# Reading an antibody interface one substitution at a time

The target is an Arm DNA-binding domain-containing protein from Flavobacteriaceae, possibly one domain of the full protein.

Target sequence: MLESSFGLGFFLKRPKIESKEWIVYFRITVDGIRKESSTKRKWDNTRWDQRFERAVGSKEDAKSLNFFLDSLTLKINEIKTEMMYSGKTITAEKIMDEVLG

Starting antibody Fv, heavy chain (HC) and light chain (LC): VH: QVQLQQSGPELVRPGVSVKISCKGSGYNFTLYNMHWVKQSHAESLEWIGVIKLVDLSPNYNQKFKDKATMTVDISSSTAYLELARLTSEDSAIYYCARSFLLRRYLDYWGQGTLVTVSS VL: DIVMTQTPKFLLVSAGDKVTITCKASQSVGIILTWYQQKPGQSPKLLIYYAALQAAGVPDRFTGSGYGTDFTFTISTVQAEDLAVYFCQQSNSNPYTFGGGTKVEIK

Here is the predicted structure of the unmutated complex.
């Protein structure tokens, strides 16, 4: 049995109207199939480091966003583990549906 | 529609035991853990423990280990809390509340059962 | 036992005000921190889990943040229906423990 591949990423999505405040998104990838959703959080694109997929700096607003991303990561990994334990097929769509509730 | 329906109020004398029920419906009962929480007054919530429905293993707050017994009847989707040798300090509202599988937050609560211990 | 110290104990505010409630843990609970709302005569309702994640159906005005020992819960623009007692809870360590609650009243 081949093990499913799994990826979680965070990125900013450019708004239609030019702005410094972009929208924070996340992407779940399972076996090459991607599902994306908005976190509804806005962030200054000049204060984002895509290598680490996190806000830059030690100010309270950057720390708060990074803690939120860590919470979301925990939740998504928890859902994945629960699906593996129950023998369910893991897909990006199923994980995304459970995250969004 | 998810429901956690608890048994009605209890008025009992000191020294008596009481058994409270919590019937789950509208969801897969066995995928959830059942917790019990005591509310002595508006600002005092205490976790009594959890019983995992996958293996019926209880895990108690040490404070309540000699007071409370948690059990489950899977066939009727009903959890039970038994409180032994009641005193006036046991007078409270008792809630059942559920958590899904590995998740560590209580996503739905029963309506509460008032237990009043009077002399 | 991990002691959860919740402040303030009471807030009297006007509709539209920002409400901020803090919860401090006596030792680190990571992000395993939950906020509940209890309206008069009702059981607690889940609002925020894992410090910052909104439960399904919870309005955007309710947010949480924090890590380790210091946690903040915010209602950005309080509404009349937000009259309730708010509790934090850690579930990182047995026994799970609650804060002492914050009563929010709207004048």
């Amino acid at each position: 049995m081949l093990e499913s591949s799994f990826g979680l990423g965070f990125f900013l999505k450019r708004p239609k109207i030019e702005s410094k405040e972009w929208i924070v998104y996340f992407r779940i990838t399972v076996d090459g199939i991607r599902k994306e959703s908005s976190t509804k959080r806005k962030w200054d694109n000049t204060r984002w480091d895509q290598r680490f997929e996190r806000a830059v700096g030690s100010k309270e607003d950057a720390k708060s966003l990074n803690f939120f991303l860590d919470s979301l990561t925990l939740k998504i990994n928890e859902i994945k583990t629960e699906m593996m334990y129950s023998g369910k097929t893991i897909t990006a769509e199923k994980i995304m549906d459970e995250v969004l509730g | 529609q998810v429901q956690l329906q608890q048994s009605g109020p209890e008025l009992v004398r000191p020294g008596v035991s009481v058994k409270i029920s919590c019937k789950g419906s509208g969801y897969n009962f066995t995928l959830y853990n059942m917790h019990w929480v005591k509310q002595s007054h508006a600002e005092s919530l205490e976790w009594i423990g959890v019983i995992k429905l996958v293996d019926l293993s209880p895990n108690y707050n040490q404070k309540f280990k000699d007071k409370a017994t948690m059990t489950v009847d899977i066939s009727s989707s009903t959890a039970y809390l038994e409180l032994a040798r009641l005193t006036s300090e046991d007078s409270a509202i008792y809630y059942c509340a559920r958590s899904f599988l590995l998740r560590r937050y209580l996503d739905y609560w029963g309506q509460g059962t008032l237990v009043t211990v009077s002399s | 036992d991990i002691v959860m110290t919740q402040t303030p104990k009471f807030l009297l505010v006007s509709a539209g005000d920002k409400v901020t409630i803090t919860c401090k843990a006596s030792q680190s609970v990571g992000i395993i921190l939950t906020w509940y709302q209890q309206k008069p005569g009702q059981s607690p309702k889940l609002l925020i889990y894992y410090a910052a994640l909104q439960a399904a159906g919870v309005p955007d005005r309710f947010t949480g943040s924090g890590y380790g020992t210091d946690f903040t819960f915010t209602i950005s623009t309080v509404q009349a229906e937000d009259l309730a007692v708010y509790f934090c809870q850690q579930s990182n360590s047995n026994p799970y423990t609650f804060g002492g609650g914050t009563k929010v009243e709207i004048k």

Every structure and every ranking below comes from a computer model's view of the interface; nothing here has been measured.

## 1. HC Leu56Gly + HC Leu102Phe + LC Ile31Asn

The starting design is the first template, meaning the best design so far. Residues are numbered sequentially along each chain. HC Leu56, in CDR-H2, has no steady target contact. HC Leu102, in CDR-H3, packs against target Thr81 and Glu82, and its backbone hydrogen-bonds to Glu82. LC Ile31, in CDR-L1, rests on target Ser71 and Leu74.

The mutant ranks far worse, so the template stays. The model finds no placement it trusts, leaving no new contacts to read. Polar Asn is probably a poor partner for Leu74, but three changes came together and none can be singled out.

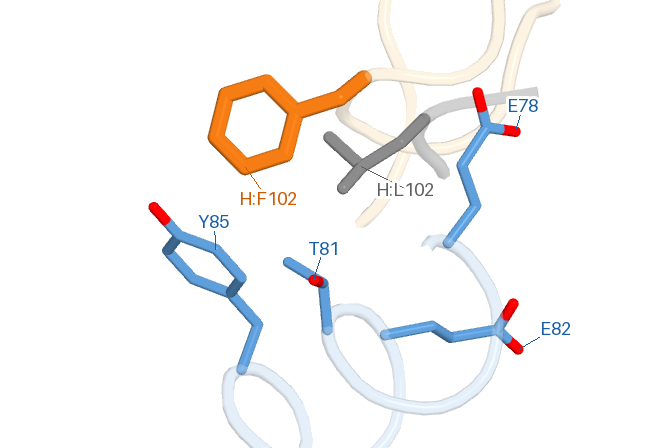
Close-up of HC Leu102Phe near target Glu78, Thr81, Glu82 and Tyr85, with the old side chain gray, the new one orange and the target blue. Only one of the repeated predictions is pictured each time, with dashes for its possible hydrogen bonds; the description keeps to bonds found in a majority of the models.

## 2. HC Arg103Lys

Arg103 lies in CDR-H3. It forms salt bridges with target Glu82 and Glu98 and packs on both, as well as on Glu78. One drawback is the like charge of target Lys75 close by.

This substitution keeps the positive charge, yet the mutant ranks far worse and the template is unchanged. No reliable pose emerges. A likely reason is that Lys carries its charge on a smaller group than Arg does, and so serves several acidic neighbors less well.

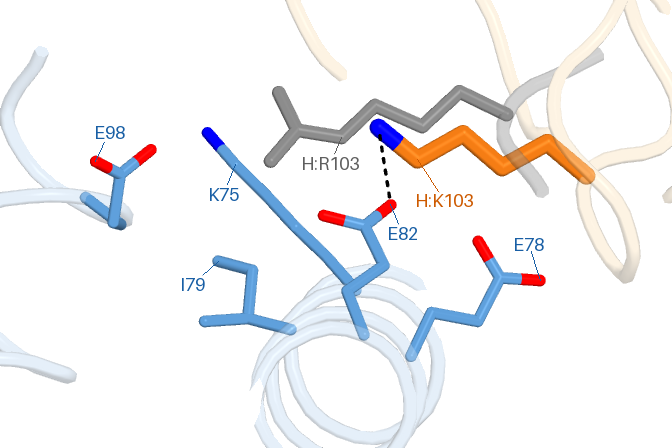
Close-up of HC Arg103Lys with target Lys75, Glu78, Ile79, Glu82 and Glu98.

## 3. LC Leu53Gln

Leu53, in CDR-L2, packs against target Phe68, Ser71, Leu72 and Lys75. Gln is similar in length but ends in a polar amide.

The mutant falls far behind the template, which is kept. The model can't settle on an interface. The amide probably pays a price for sitting beside Phe68 and Leu72, where a greasy side chain is more at home.

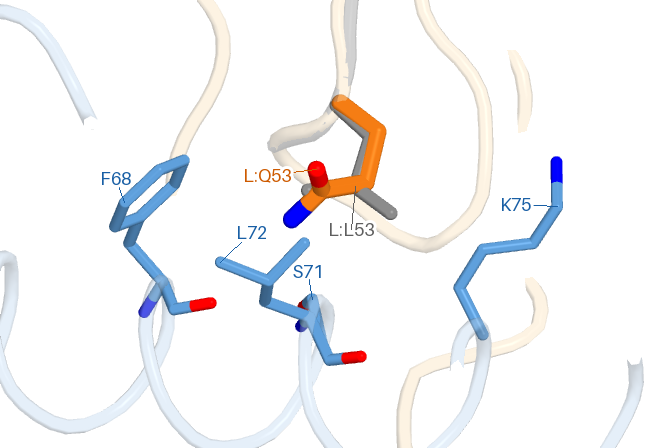
Close-up of LC Leu53Gln, laid onto the earlier design's pose, with target Phe68, Ser71, Leu72 and Lys75.

## 4. LC Tyr50Leu

Tyr50, also in CDR-L2, packs on target Leu74, Lys75 and Glu78. Its side chain hydrogen-bonds to Glu78, while its backbone hydrogen-bonds to Ser71.

With Leu here, the design ranks far worse, and the template carries on as before. No pose is predicted with confidence. Leu keeps some greasy bulk but has neither an aromatic ring nor a hydroxyl, so losing the side-chain bond to Glu78 is a plausible cause.

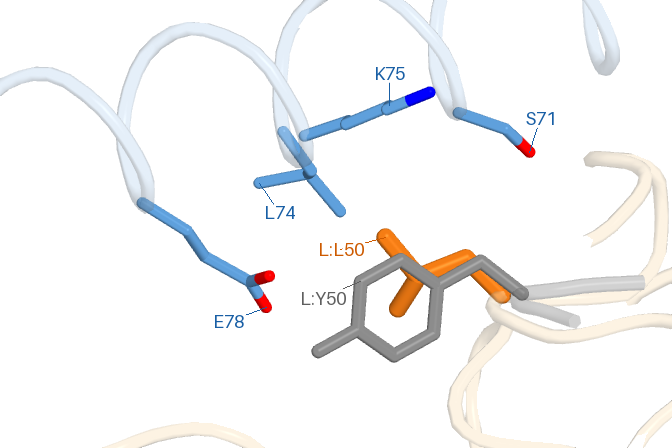
Close-up of LC Tyr50Leu with target Ser71, Leu74, Lys75 and Glu78.

## 5. LC Ile31Leu

Ile31 in CDR-L1 packs on target Ser71 and Leu74. Leu has the same atoms in a different branching pattern, so size and greasiness barely change.

The mutant ranks far better and becomes the new template. Leu31 now packs on target Asp70 and Leu74, with Ser71 dropping out. The shape of Leu may suit this spot better, though so modest a change in contacts doesn't really explain so large a predicted gain.

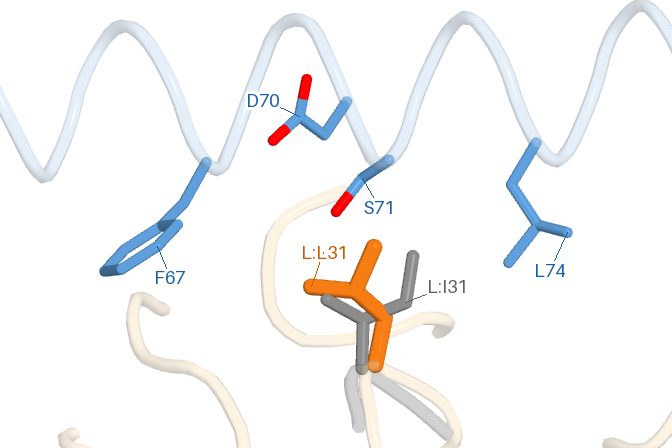
Close-up of LC Ile31Leu with target Phe67, Asp70, Ser71 and Leu74.

## 6. HC Leu102Asn

In the template, HC Leu102 still packs on target Thr81 and Glu82, with its backbone bonded to Glu82. Asn is close to Leu in size but polar.

The result is far worse, and the template holds. The model offers no dependable placement for the mutant. Since size is nearly matched, the loss of a greasy surface is the likelier problem.

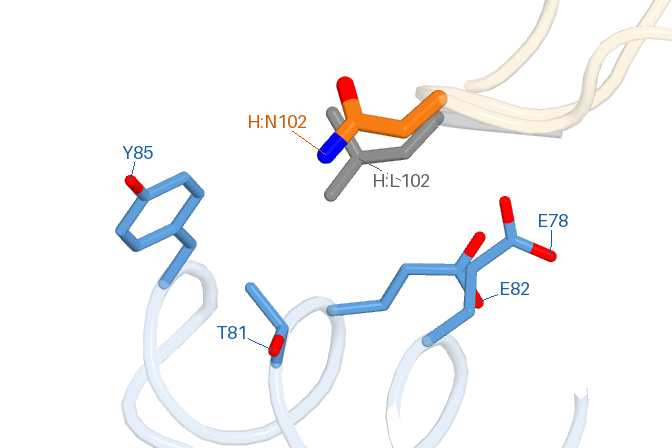
Close-up of HC Leu102Asn, laid onto the earlier design's pose, with target Glu78, Thr81, Glu82 and Tyr85.

## 7. HC Leu102Lys

The same CDR-H3 position now receives a long, positively charged side chain in place of Leu, whose partners are target Thr81 and Glu82. On paper, a positive charge near Glu82 could be attractive.

The computed ranking is far worse, so the template remains. Again no trustworthy pose appears. Any attraction to Glu82 evidently doesn't make up for the change, perhaps because a charged group gives up the greasy packing.

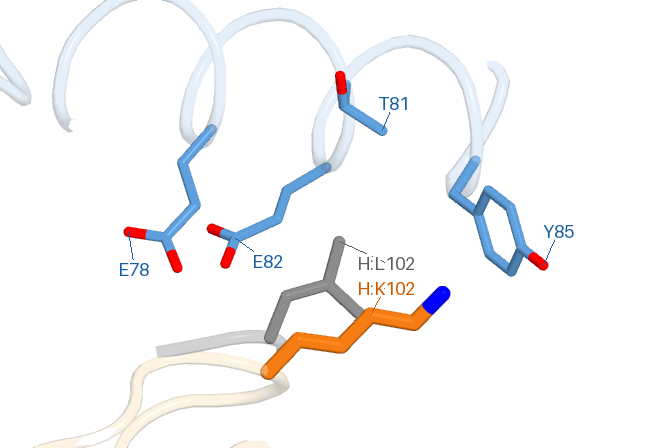
Close-up of HC Leu102Lys with target Glu78, Thr81, Glu82 and Tyr85.

## 8. LC Leu53Gln

This is the substitution from mutant 3, now tried in a template that carries LC Leu31. Leu53 still packs on target Phe68, Ser71, Leu72 and Lys75.

Once more the mutant ranks far worse, the template stays, and the interface can't be placed with confidence. The new neighbor in CDR-L1 doesn't rescue Gln, which fits the idea that this spot disfavors a polar amide.

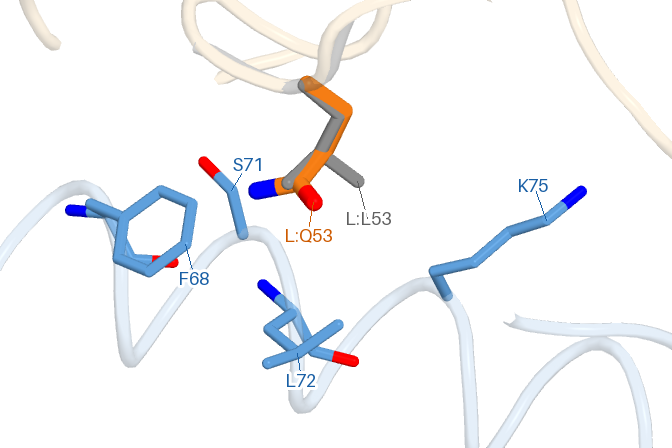
Close-up of LC Leu53Gln, laid onto the earlier design's pose, with target Phe68, Ser71, Leu72 and Lys75.

## 9. HC Arg103Asp

Arg103 bridges target Glu82 and Glu98, packs on them and on Glu78, and sits near Lys75. Asp reverses its charge and is much shorter.

The mutant ranks far worse, leaving the template in place, and no convincing pose is found. The likely reason is simple: a negative side chain facing acidic residues swaps attraction for repulsion.

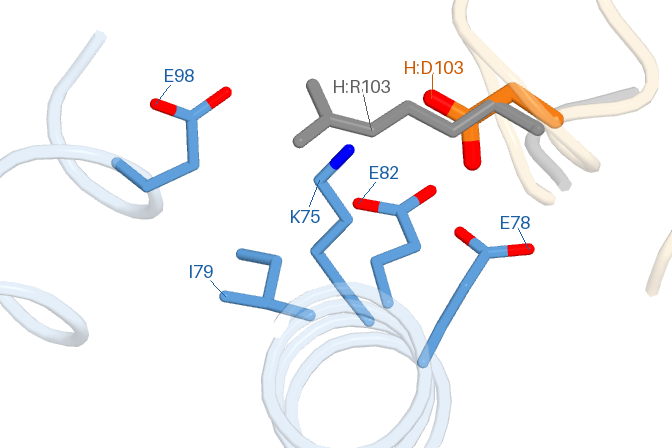
Close-up of HC Arg103Asp, laid onto the earlier design's pose, with target Lys75, Glu78, Ile79, Glu82 and Glu98.

## 10. HC Leu102Asp

Here Leu102, which packs on target Thr81 and Glu82 and bonds to Glu82 through its backbone, gives way to a small, negatively charged residue.

The prediction is far worse, and the template is retained. Asp102 keeps no steady target contact, and nearby HC Arg103 no longer packs on Glu98. Repulsion between Asp and Glu82 probably contributes.

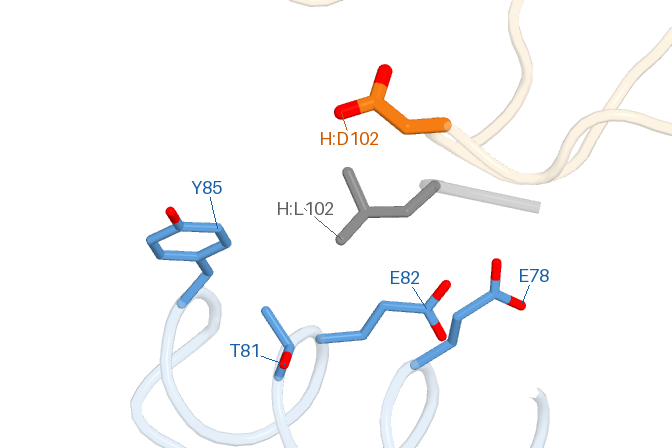
Close-up of HC Leu102Asp with target Glu78, Thr81, Glu82 and Tyr85.

## 11. LC Leu53Phe

Leu53 packs on target Phe68, Ser71, Leu72 and Lys75. Phe stays greasy but is bulkier and aromatic.

It too ranks far worse, so Leu53 stays in the template. The model has no confidence in any placement. Because Phe is no less greasy than Leu, its extra size is the more likely obstacle.

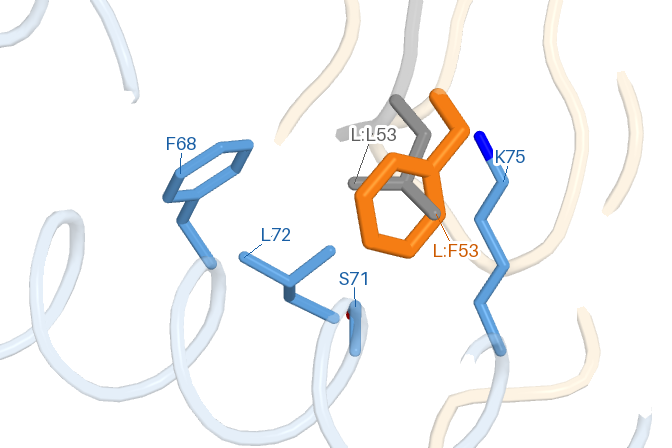
Close-up of LC Leu53Phe with target Phe68, Ser71, Leu72 and Lys75.

## 12. HC Leu101Lys + LC Tyr49Trp + LC Tyr50Arg

HC Leu101, in CDR-H3, packs on target Glu82. LC Tyr49, a framework residue, packs on Lys75. LC Tyr50 packs on Leu74, Lys75 and Glu78, with a side-chain bond to Glu78 and a backbone bond to Ser71.

The triple mutant ranks far worse and the template stands. No pose can be relied on. Arg50 would bring positive charge close to Lys75, a possible source of repulsion, but the blame can't be divided among the three.

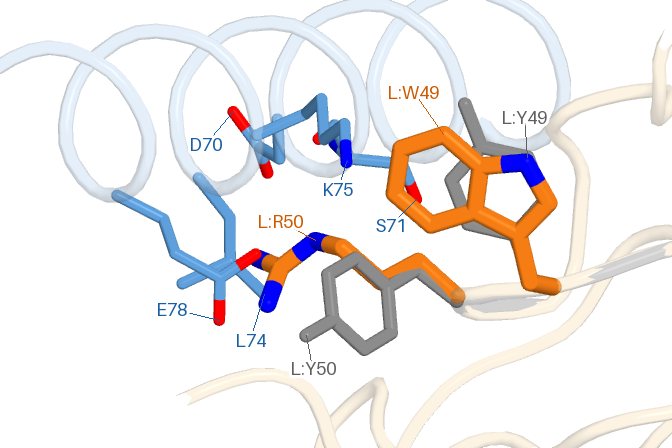
Close-up of LC Tyr50Arg and LC Tyr49Trp, laid onto the earlier design's pose, with target Asp70, Ser71, Leu74, Lys75 and Glu78.

## 13. HC Arg103Gly

Gly removes the whole Arg103 side chain, along with its salt bridges to target Glu82 and Glu98 and its packing on Glu78.

The mutant ranks far worse, and the template is not replaced. Gly103 makes only a glancing contact with Glu78. Neighbors shift: HC Phe100 packs on Glu78, HC Leu101 on Tyr85, and HC Tyr105 hydrogen-bonds to Glu78. Meanwhile HC Leu102 loses Glu82, LC Leu31 loses Leu74, and LC Ser65 loses its bond to Ser64. The new contacts apparently don't repay the missing charge.

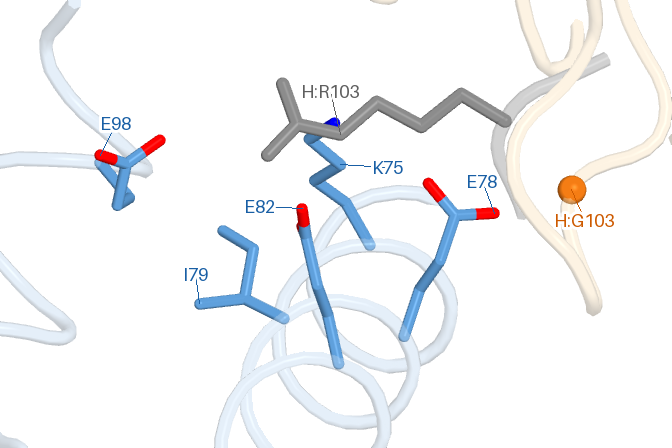
Close-up of HC Arg103Gly with target Lys75, Glu78, Ile79, Glu82 and Glu98.

## 14. HC Arg103Ile

Ile gives position 103 a greasy side chain with no charge, where Arg bridges target Glu82 and Glu98 and packs on Glu78.

This one also ranks far worse; the template keeps Arg103. No credible interface is predicted. Ile can't form a salt bridge, and greasy bulk seems a poor substitute beside so many acidic residues.

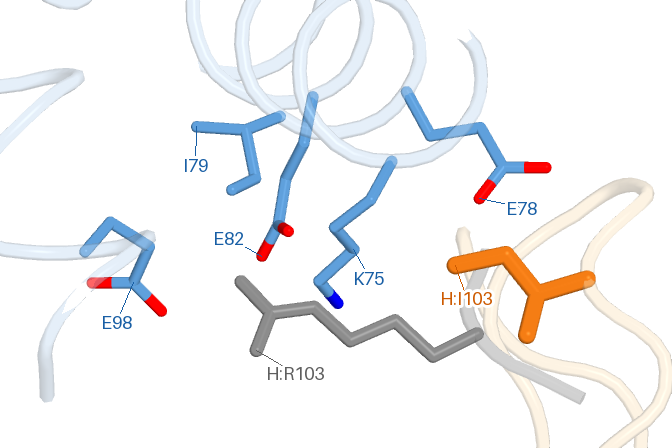
Close-up of HC Arg103Ile with target Lys75, Glu78, Ile79, Glu82 and Glu98.

## 15. HC Leu102Phe + LC Gly30Val + LC Tyr49His

HC Leu102 packs on target Thr81 and Glu82 and has its backbone bond to Glu82. LC Gly30, in CDR-L1, has no steady contact. LC Tyr49 packs on Lys75.

The mutant ranks better and becomes the template. Phe102 packs on Thr81, Glu82 and Tyr85, and HC Leu101 also reaches Tyr85. His49 hydrogen-bonds to Lys75, Val30 still touches nothing steadily, and LC Leu31 loses Leu74. Aromatic Phe102 probably suits Tyr85, but the gain belongs to the set.

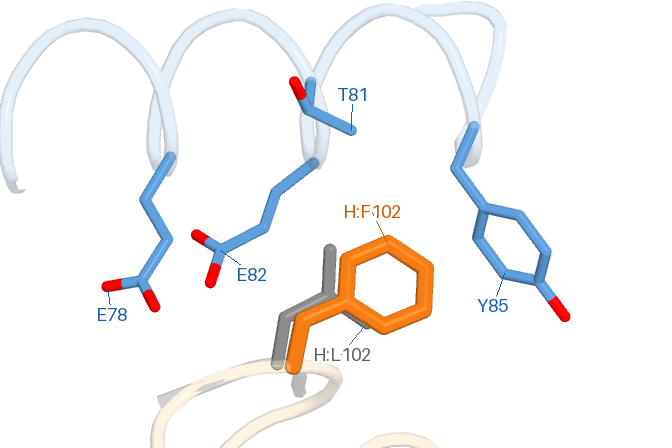
Close-up of HC Leu102Phe with target Glu78, Thr81, Glu82 and Tyr85.

## 16. HC Phe100Gly

Phe100, in CDR-H3, packs on target Glu82. Gly strips away its large aromatic side chain.

The mutant ranks better and is the new template. Gly100 itself hardly meets Glu82, but HC Leu31 now packs on Ser86, HC Val54 packs on Tyr85, and the backbone of HC Leu101 bonds to Glu82. HC Arg103 is no longer close to Lys75, while HC Tyr105 loses its hydrogen bond there. Removing bulk may let neighboring residues approach more closely.

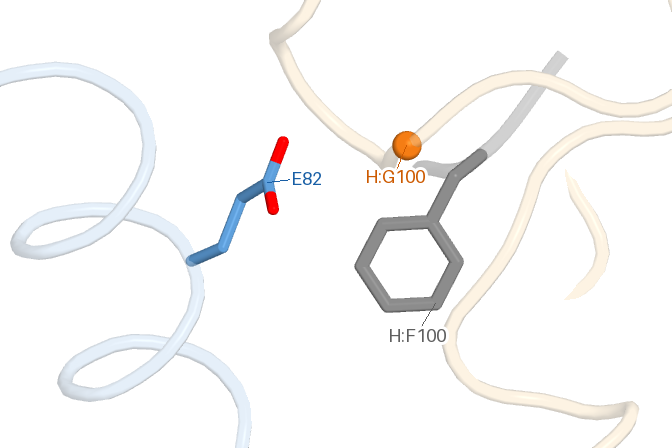
Close-up of HC Phe100Gly with target Glu82.

## 17. LC Leu31Lys

In this template, LC Leu31 packs on target Asp70 and Ser71. Lys could in principle be drawn to acidic Asp70.

Instead the mutant ranks far worse, and the template survives. The model can't commit to a pose. A charged side chain probably gives up more in greasy packing than it gains from Asp70.

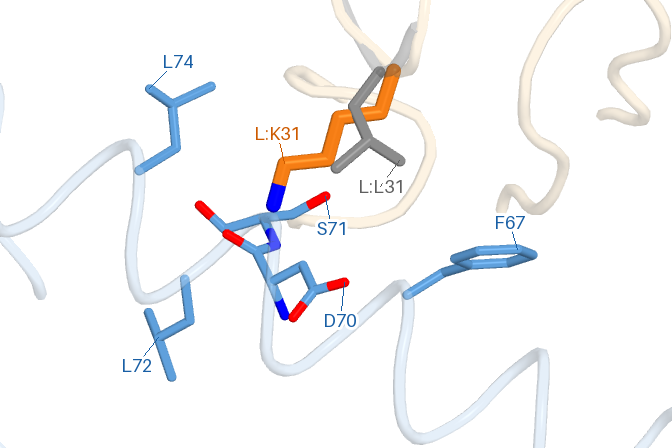
Close-up of LC Leu31Lys, laid onto the earlier design's pose, with target Phe67, Asp70, Ser71, Leu72 and Leu74.

## 18. LC Tyr50Lys

Tyr50 still packs on target Leu74, Lys75 and Glu78, with its side chain bonded to Glu78 and its backbone to Ser71. Lys is long enough to be near Glu78, but is also positive, like Lys75.

The mutant ranks far worse, so the template stays, with no pose worth trusting. Losing the aromatic ring and adding charge beside Lys75 are the likely costs.

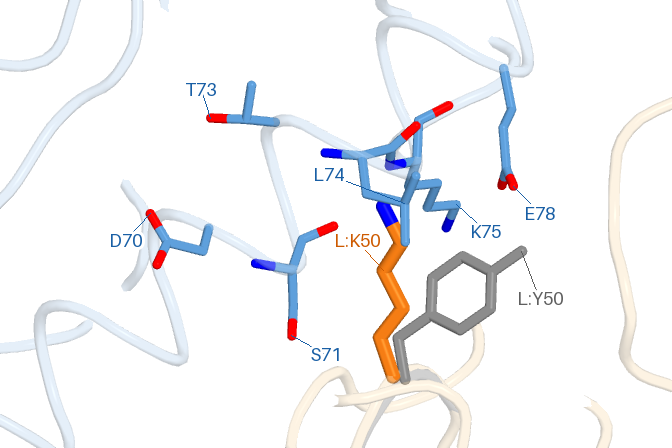
Close-up of LC Tyr50Lys, laid onto the earlier design's pose, with target Asp70, Ser71, Thr73, Leu74, Lys75 and Glu78.

## The best design and what this target wants

The best design overall is the template from mutant 16, which ranks far better than the start. It carries HC Phe100Gly and Leu102Phe with LC Gly30Val, Ile31Leu and Tyr49His.

Final sequence: VH: QVQLQQSGPELVRPGVSVKISCKGSGYNFTLYNMHWVKQSHAESLEWIGVIKLVDLSPNYNQKFKDKATMTVDISSSTAYLELARLTSEDSAIYYCARSGLFRRYLDYWGQGTLVTVSS VL: DIVMTQTPKFLLVSAGDKVTITCKASQSVVLILTWYQQKPGQSPKLLIHYAALQAAGVPDRFTGSGYGTDFTFTISTVQAEDLAVYFCQQSNSNPYTFGGGTKVEIK

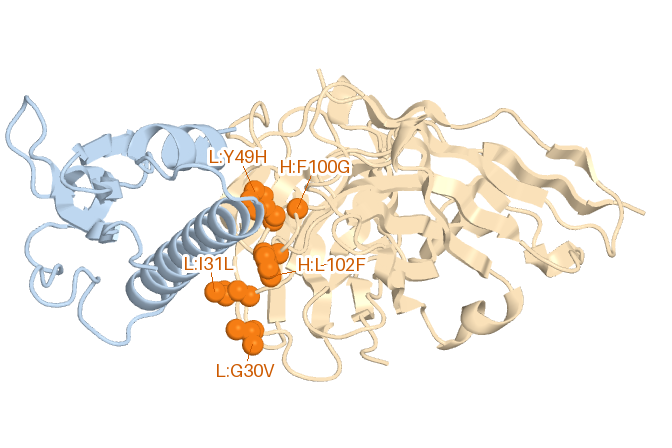
The whole final complex, with the target pale blue, the binder pale orange and the side chains that differ from the start shown as orange spheres.

The predictions favor Arg at HC 103, facing target Glu82 and Glu98. Lys, Asp, Gly and Ile all rank far worse there, so neither positive charge nor greasy bulk is enough alone. At HC 102, keep a greasy side chain near Thr81, Glu82 and Tyr85, and avoid Asn, Lys and Asp. Phe appears in the best design, but it was only tried alongside other changes, once with a far worse result. At HC 100, small Gly is favored over Phe.

On the light chain, Tyr50 pairs aromatic packing with a bond to Glu78; Leu and Lys fail there, as does Arg within a set. Position 53 favors Leu, against both polar Gln and bulkier Phe. Position 31 favors Leu over Ile, and Lys is disfavored. His49 looks compatible with Lys75, though its own contribution is unproven, as is that of Val30.

In short, the predictions favor a well-placed Arg for the acidic patch, with medium-sized greasy and aromatic side chains around it, and they disfavor stray charge or polarity at the packed positions.